Client: The target is a Zn-ribbon-containing, possibly RNA-binding protein from Lunatimonas lonarensis.

Target sequence: MQWQQKDSSRKRDTAPLKDVFDELLEAYRIKDRYNERKVVAEWESLMGKTVASRTSSISVKNRILYIRLSSGAIKKELMMHKSKVMDLIAEKYGDQVIKDIVFL

Starting nanobody: QVQLVESGGGLVQPGGSLRLSCAASGFTFSNAEMNWYRQVPGQGLEWVTSINILDFRFYADSVKGRFTVSRDNPKSTVSLQMNSLKPEDTGVYYCMADLLDDPSEEHWGQGTQVTVSS

The predicted pose of the binder on its target:
Amino acid sequence: MQWQQKDSSRKRDTAPLKDVFDELLEAYRIKDRYNERKVVAEWESLMGKTVASRTSSISVKNRILYIRLSSGAIKKELMMHKSKVMDLIAEKYGDQVIKDIVFL
Amino acid sequence: QVQLVESGGGLVQPGGSLRLSCAASGFTFSNAEMNWYRQVPGQGLEWVTSINILDFRFYADSVKGRFTVSRDNPKSTVSLQMNSLKPEDTGVYYCMADLLDDPSEEHWGQGTQVTVSS
């Protein structure tokens, strides 16, 4: 069954390409925002109980993950291996979700 | 079906060394965070060290610099090298596994006794 192009289909919106493109961009943005929240919500399953139980706050703003740790030693270990943490996040949630980590 | 078996405990003089081992079976070892806890007389259960799936190693302040945790994923073992042992390190040492695909379940070994006494 073939859609008509221009259609005078009297009740149809006639600017479909721009609308479809805008809908795709919004869906992509919503998916990335959702995955940002999952990084925070799933922090324990991502990093383990030891890191999670010593994480006093965790949040995302402008694709930056802010982590406050209650242990200086754990903070130092994560800072020294920041690229491993970034790779794990990118592997699980996508490489467009978090662009950097800041240890508070 | 999950099993953790600790070994390597014993009696040692202050300043001595011991190496504990924990043999694991019944789960995918590389997907578990492995932990050492100890039951010190009069002090309850105390976290000692952890090693996560990224090989990140974490230590309680009381053992930092003296203890070293390691894992051998092909052999499904976690080890604890304990150096410069003190009488306050005396206790029963437990291996514990946190399975990341089932974080509600903690799996514990039977424990191995470490006694540091002159």

Consultant: All structures and outcomes here come from computational prediction and have not been tested experimentally.

Client: Numbering sequentially along each chain, take F56T in the binder's CDR2. Phe56 has no reliable contacts, since the starting design has no dependable placement on the target. Is the replacement favourable or unfavourable for binding?

Consultant: Unfavourable, by prediction. The nanobody still finds no convincing position, so contacts cannot explain the drop. Phe56 stays.

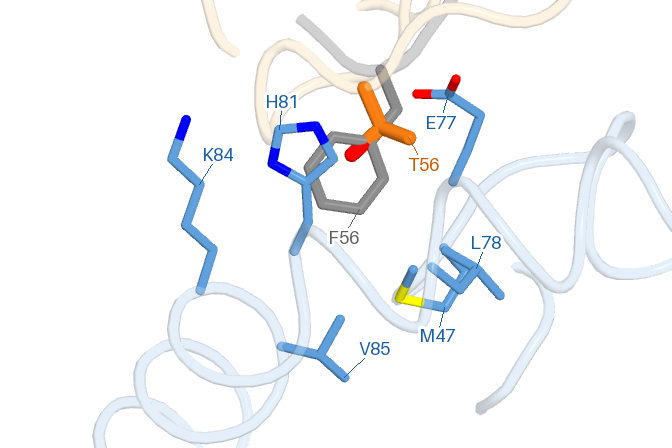
F56T near target Leu78, His81 and Lys84, with the old side chain gray, the new one orange and target residues blue. The close-ups each come from a single predicted structure, whose polar contacts are dashed; the description keeps to bonds found in a majority of the models.

Client: Is the F56I variant, at that same position, worse at binding than the starting design?

Consultant: No, it's predicted to be better, and becomes the best design so far. The nanobody now docks convincingly, with Ile56 against target His81. A compact hydrophobic side chain probably fits here better than a bulky ring or small, polar threonine.

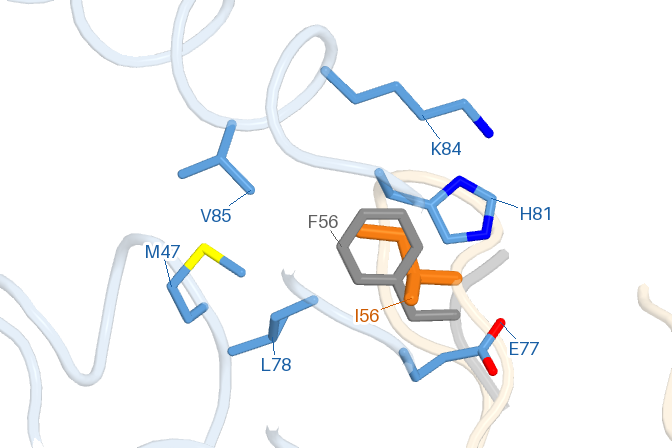
F56I near target Leu78, His81 and Lys84.

Client: Binder Glu33, in CDR1, rests on target Gly48 and hydrogen-bonds to Thr50 and the backbone of Lys49 and Thr50. In CDR2, Ser50 packs against and hydrogen-bonds to target Thr50, while Asn52 and Asp55 graze Met47 and Lys84 respectively. If I introduce E33Q/S50F/N52L/D55L, does binding go down?

Consultant: Yes, predicted binding drops sharply, and the docking becomes uncertain. Phenylalanine may crowd the hydrogen bonds around target Thr50, but the four replacements can't be judged separately.

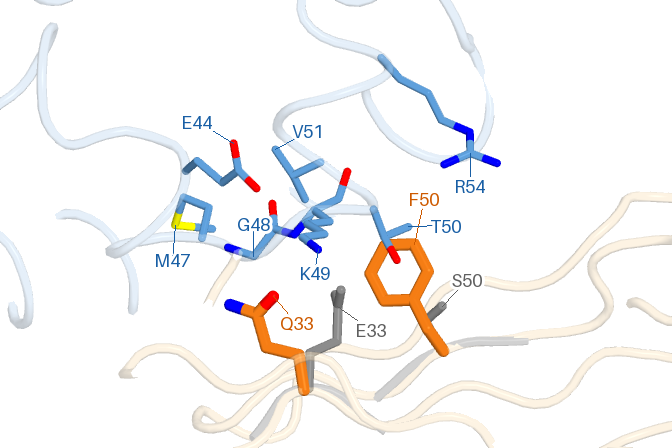
E33Q/S50F laid onto the earlier design's pose, near target Gly48, Lys49 and Thr50.

Client: Binder Leu54, in CDR2, lies against target Lys84 and Leu88, with a backbone hydrogen bond to Lys84. Does binding get worse or better with L54I?

Consultant: Most likely neither, according to the prediction. Ile54 keeps the same contacts, suggesting that either isomer can cover this hydrophobic patch. Leu54 stays.

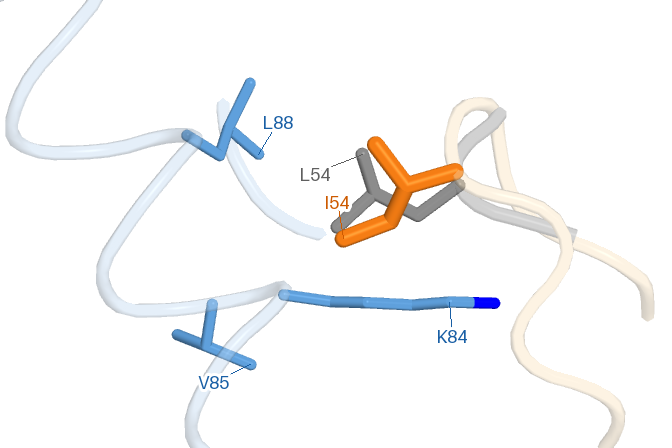
L54I beside target Lys84, Val85 and Leu88.

Client: In CDR3, binder Asp98 packs against target Lys49 and forms a salt bridge with it. Would the D98Q variant bind weaker than the best design so far, or stronger?

Consultant: Much stronger in the prediction, so D98Q is carried forward. Gln98 hydrogen-bonds to target Glu44 and the Lys49 backbone, and lies against Gly48 and Lys49. Binder Pro103 also settles onto Glu44 and Ser45. The longer, neutral amide can both donate and accept hydrogen bonds, which apparently outweighs the lost salt bridge.

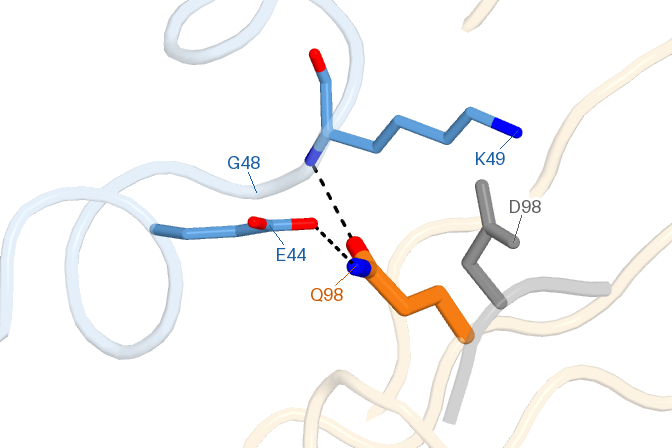
D98Q beside target Glu44, Gly48 and Lys49.

Client: Binder Leu100, also in CDR3, only brushes target Glu44, Ser45, Leu46 and Gly48. State whether L100D is favourable or unfavourable for binding.

Consultant: Strongly unfavourable, as modelled. Asp100 gains a backbone hydrogen bond to target Ser45, but binder Gln98 loses its packing on Gly48. Leucine may help seat the loop despite its light contacts.

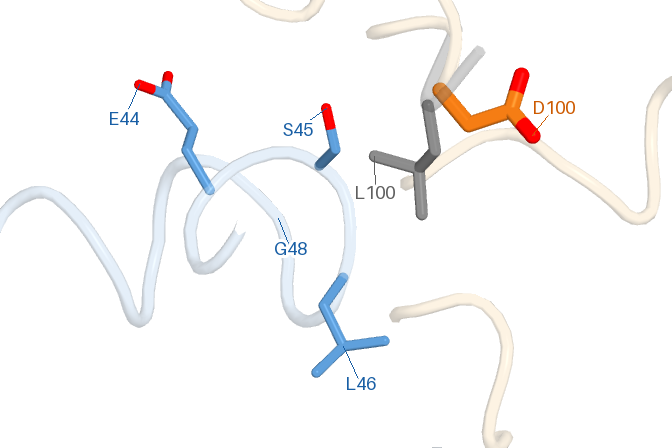
L100D near target Glu44, Ser45, Leu46 and Gly48.

Client: Binder Ile56 rests on target His81. Is the I56G variant worse at binding than the best design so far?

Consultant: Yes, it's predicted to be far worse, with no reliable docking. Glycine removes the side chain that covered His81 and may also loosen CDR2.

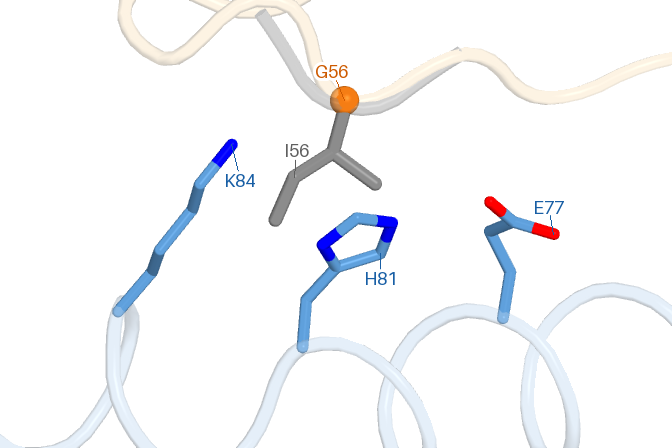
I56G laid onto the earlier design's pose, near target Glu77, His81 and Lys84.

Client: Binder Glu33 bonds to target Lys49 and Thr50, Ile53 in CDR2 grazes Leu88, Gln98 links Glu44 and Lys49, and Leu100 skims the stretch around Ser45. If I introduce E33S/I53M/Q98Y/L100M, does binding go down?

Consultant: Yes, it's expected to drop steeply, and the nanobody shifts. Ser33 makes no lasting contact, and Met53 still only grazes target Leu88. Tyr98 keeps the Gly48 and Lys49 contacts but not the Glu44 bond, while Met100 meets Met47. The binder also loses Asn35's hydrogen bond to Thr50, Leu54's packing on Lys84 and Pro103's on Ser45. The lost hydrogen bonds plausibly matter, though no single replacement can be blamed.

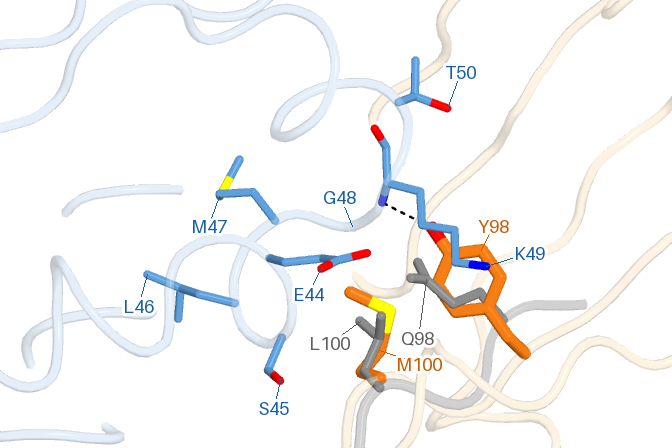
Q98Y/L100M near target Glu44, Met47, Gly48 and Lys49.

Client: Binder Ser50 touches and hydrogen-bonds to target Thr50. Does binding get worse or better with S50E?

Consultant: Much worse, most likely, as the model no longer places the nanobody with confidence. Glutamate is probably too large here, and would add a negative charge close to binder Glu33.

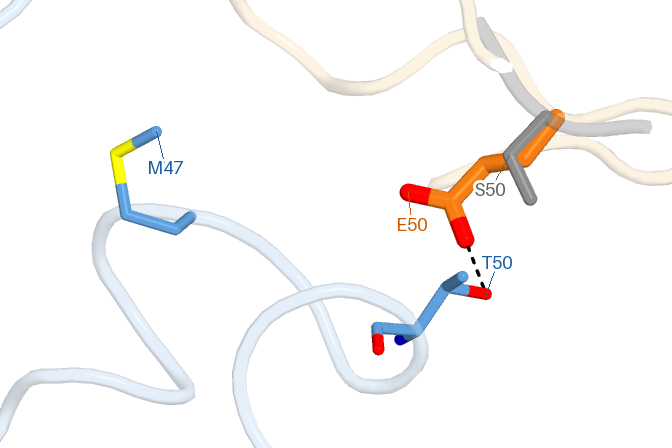
S50E near target Met47 and Thr50.

Client: Binder Gln98 lies on target Gly48 and Lys49, bonding to Glu44 and the Lys49 backbone. Would Q98S bind weaker than the best design so far, or stronger?

Consultant: Far weaker, by prediction. Ser98 hardly reaches target Lys49. Binder Leu100 gains packing on Ser45, while Pro103 gains a backbone hydrogen bond to Lys49 and Glu106 packs against it, but these don't compensate. Serine seems too short to bridge Glu44 and Lys49.

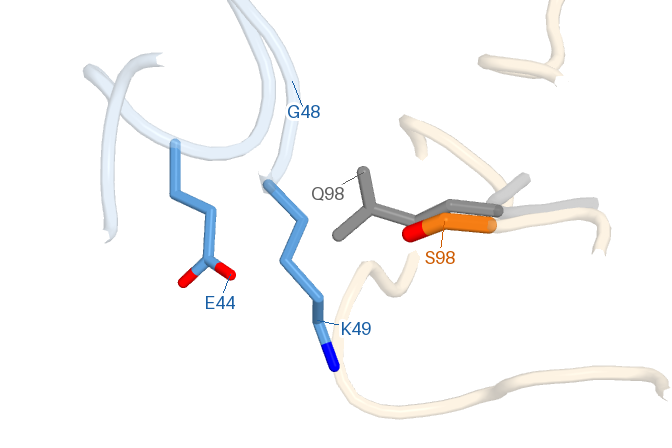
Q98S near target Glu44, Gly48 and Lys49.

Client: Is Q98M, replacing that same bridging glutamine, favourable or unfavourable for binding?

Consultant: Very unfavourable in the prediction. Met98 still covers target Gly48 and Lys49, and binder Leu100 gains packing on Ser45, but both of glutamine's hydrogen bonds disappear. Length alone seems insufficient without the amide.

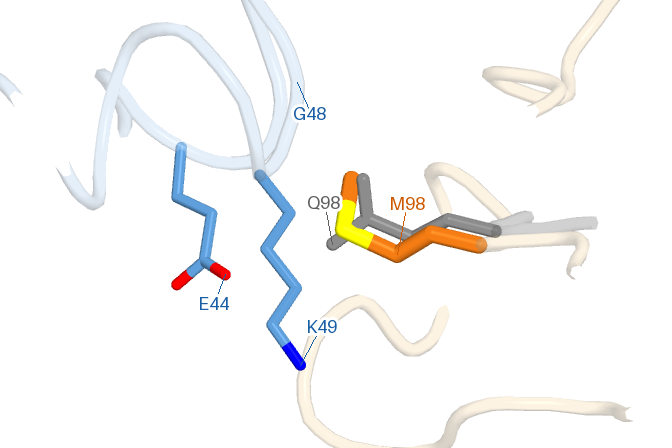
Q98M near target Glu44, Gly48 and Lys49.

Client: Binder Pro103, in CDR3, sits against target Glu44 and Ser45. Is the P103Q variant worse at binding than the best design so far?

Consultant: Yes, computed binding is much worse. Gln103 makes only a glancing contact with target Ser45. Proline's ring probably supplies both a packing surface and stiffness for the loop.

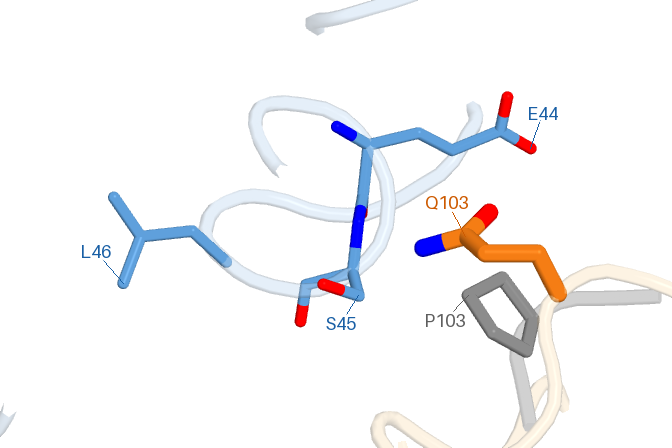
P103Q near target Glu44, Ser45 and Leu46.

Client: Binder Ser50 bonds to target Thr50, and Leu54 covers Lys84 and Leu88. In CDR3, Met96 grazes Lys49 and Leu100 brushes the Ser45 region. If I introduce S50P/L54G/M96D/L100N, does binding go down?

Consultant: Yes, predicted binding falls a long way, and no dependable placement remains. Proline removes a hydroxyl and may distort the strand, while the other three strip away hydrophobic side chains. Any of them could contribute.

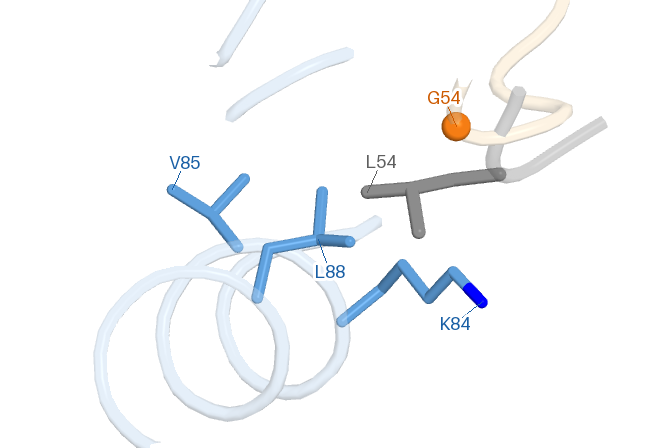
L54G near target Lys84, Val85 and Leu88.

Client: Binder Glu33 and Ser50 both bond to target Thr50, while Asn52 and Ile53 lightly touch Met47 and Leu88 respectively. Does binding get worse or better with E33V/S50L/N52V/I53M?

Consultant: Far worse, the model suggests, with the docking uncertain. Valine and leucine side chains cannot hydrogen-bond to target Thr50, which is a plausible cause, although four positions change together.

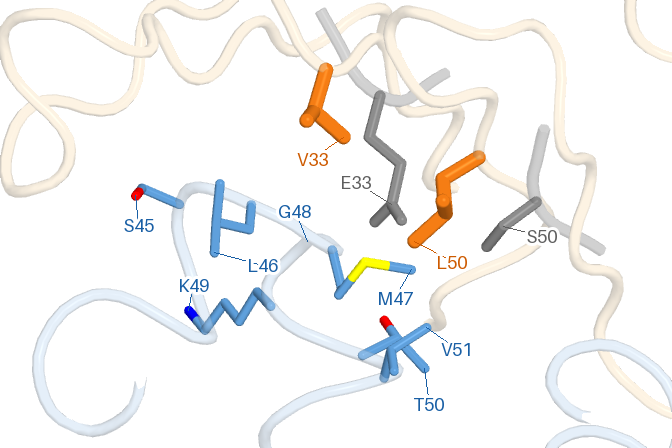
E33V/S50L near target Gly48, Lys49 and Thr50.

Client: Binder Phe58, at the end of CDR2, contacts target Thr50, Val51, Ile74, Glu77 and Leu78. Would F58L bind weaker than the best design so far, or stronger?

Consultant: Much weaker, as predicted, and without a convincing bound position. Leucine is hydrophobic too, but probably cannot fill the space between these target helices as the broad aromatic ring does.

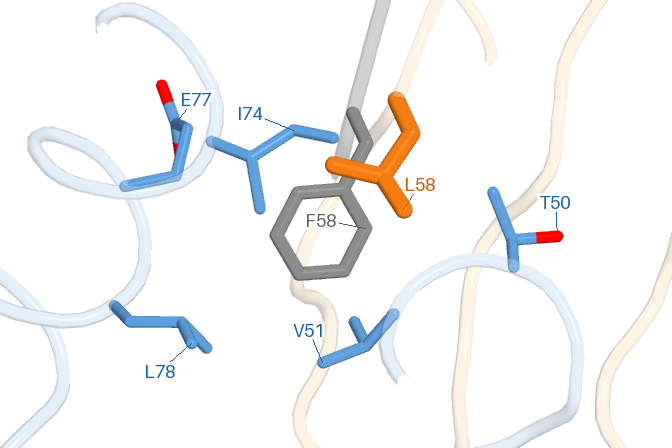
F58L among target Thr50, Val51, Ile74, Glu77 and Leu78.

Client: Binder Leu54 covers target Lys84 and Leu88, Ile56 meets His81, Leu100 skims the Ser45 region, and Glu106 in CDR3 forms a salt bridge with Lys49. State whether L54F/I56V/L100R/E106D is favourable or unfavourable for binding.

Consultant: Heavily unfavourable by prediction, and the placement becomes unreliable. Phenylalanine and arginine add bulk, while valine and aspartate shorten side chains that reached the target. Their effects can't be separated.

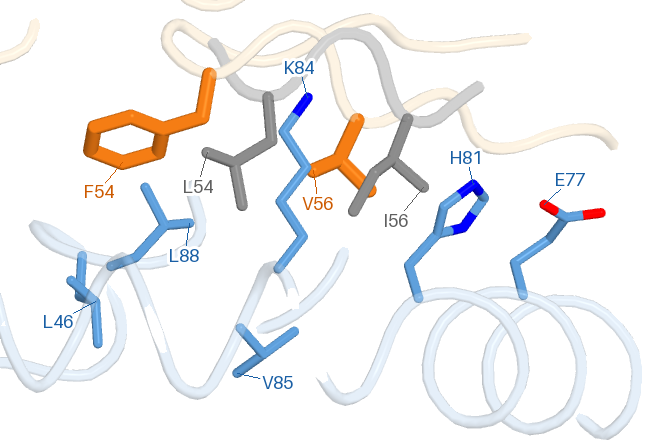
L54F/I56V near target His81, Lys84 and Leu88.

Client: Take binder Leu100 alone, with its faint contacts from target Glu44 to Gly48. Is the L100V variant worse at binding than the best design so far?

Consultant: Yes, it's modelled as far worse. Val100 packs against target Ser45 and makes a backbone hydrogen bond to it, yet binder Gln98 loses its packing on Gly48, as it does with Asp100. Both shorter residues may draw the loop away from its better arrangement, so hydrophobicity alone seems insufficient.

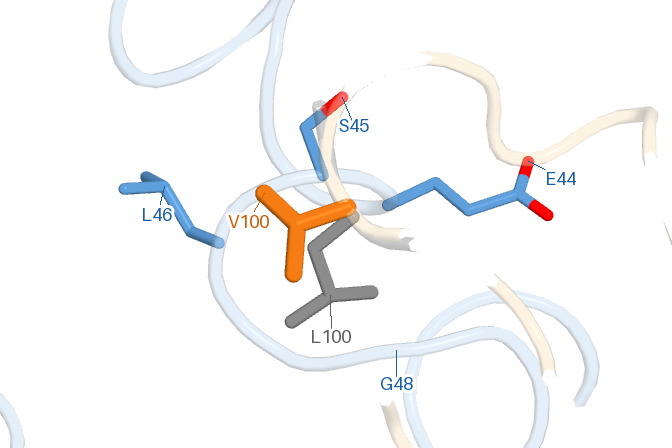
L100V near target Glu44, Ser45, Leu46 and Gly48.

Client: In CDR2, binder Asn52 grazes target Met47, Leu54 contacts Lys84 and Leu88, and Arg57 brushes Glu77. Leu99, in CDR3, has no persistent contact. If I introduce N52M/L54I/R57T/L99R, does binding go down?

Consultant: No, predicted binding goes up, and all four are kept. Met52 now packs against target Met47. Ile54 still covers Lys84 and Leu88, though without the backbone hydrogen bond. Thr57 only brushes Glu77, and Arg99 stays out of steady contact. The methionine's hydrophobic packing is a plausible reason, since L54I alone looks neutral, but no variant isolates it.

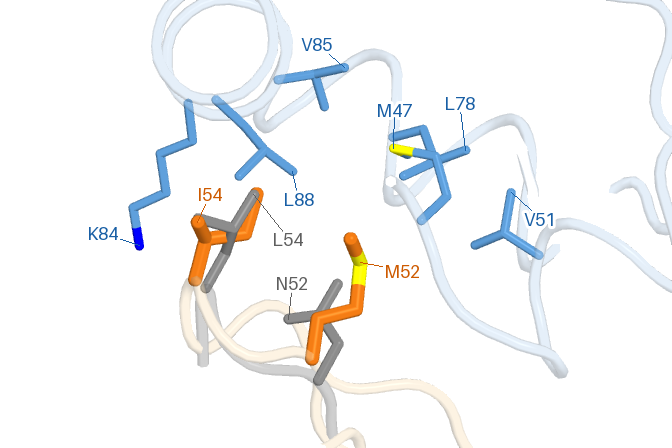
N52M/L54I near target Met47, Lys84 and Leu88.

Client: Which design is best overall?

Consultant: That last variant, carrying N52M/L54I/F56I/R57T/D98Q/L99R. It is predicted to bind far better than the starting design, with a confidently modelled interface.

Final sequence: QVQLVESGGGLVQPGGSLRLSCAASGFTFSNAEMNWYRQVPGQGLEWVTSIMIIDITFYADSVKGRFTVSRDNPKSTVSLQMNSLKPEDTGVYYCMAQRLDDPSEEHWGQGTQVTVSS

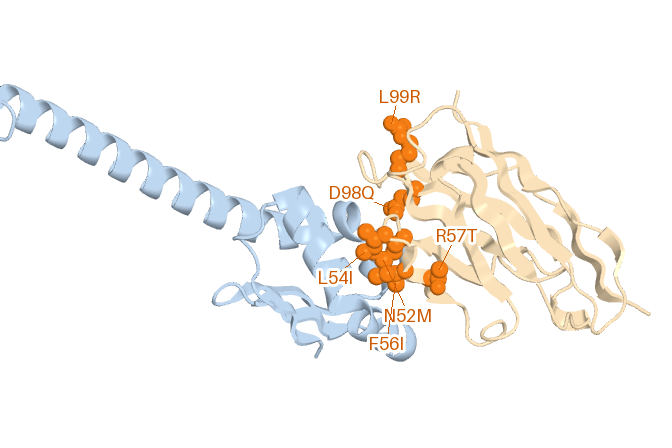
The whole final complex, with the target pale blue, the binder pale orange and side chains that differ from the start as orange spheres.

Client: What does this target want from a binder?

Consultant: The predictions favour precise hydrogen bonding around target Glu44 to Thr50, beside hydrophobic packing on the helices. Target Thr50 takes hydrogen bonds from binder Glu33, Asn35 and a small Ser50, with framework Trp47 against it. Binder position 98 favours glutamine, long and polar enough to link Glu44 with the Lys49 backbone. Leu100 and Pro103 rest on the Ser45 region, and Glu106 pairs with Lys49.

For packing, they favour aromatic Phe58 against target Val51, Ile74 and Leu78, Ile56 on His81, and leucine or isoleucine at binder position 54 on Lys84 and Leu88. Ile53 on Leu88 and Met52 on Met47 extend that surface, though their individual value is untested.

On these predictions, avoid enlarging binder Ser50, shrinking Phe58 or Leu100, replacing Pro103 with glutamine, or giving up the amide at 98. At 56, avoid glycine, threonine and phenylalanine.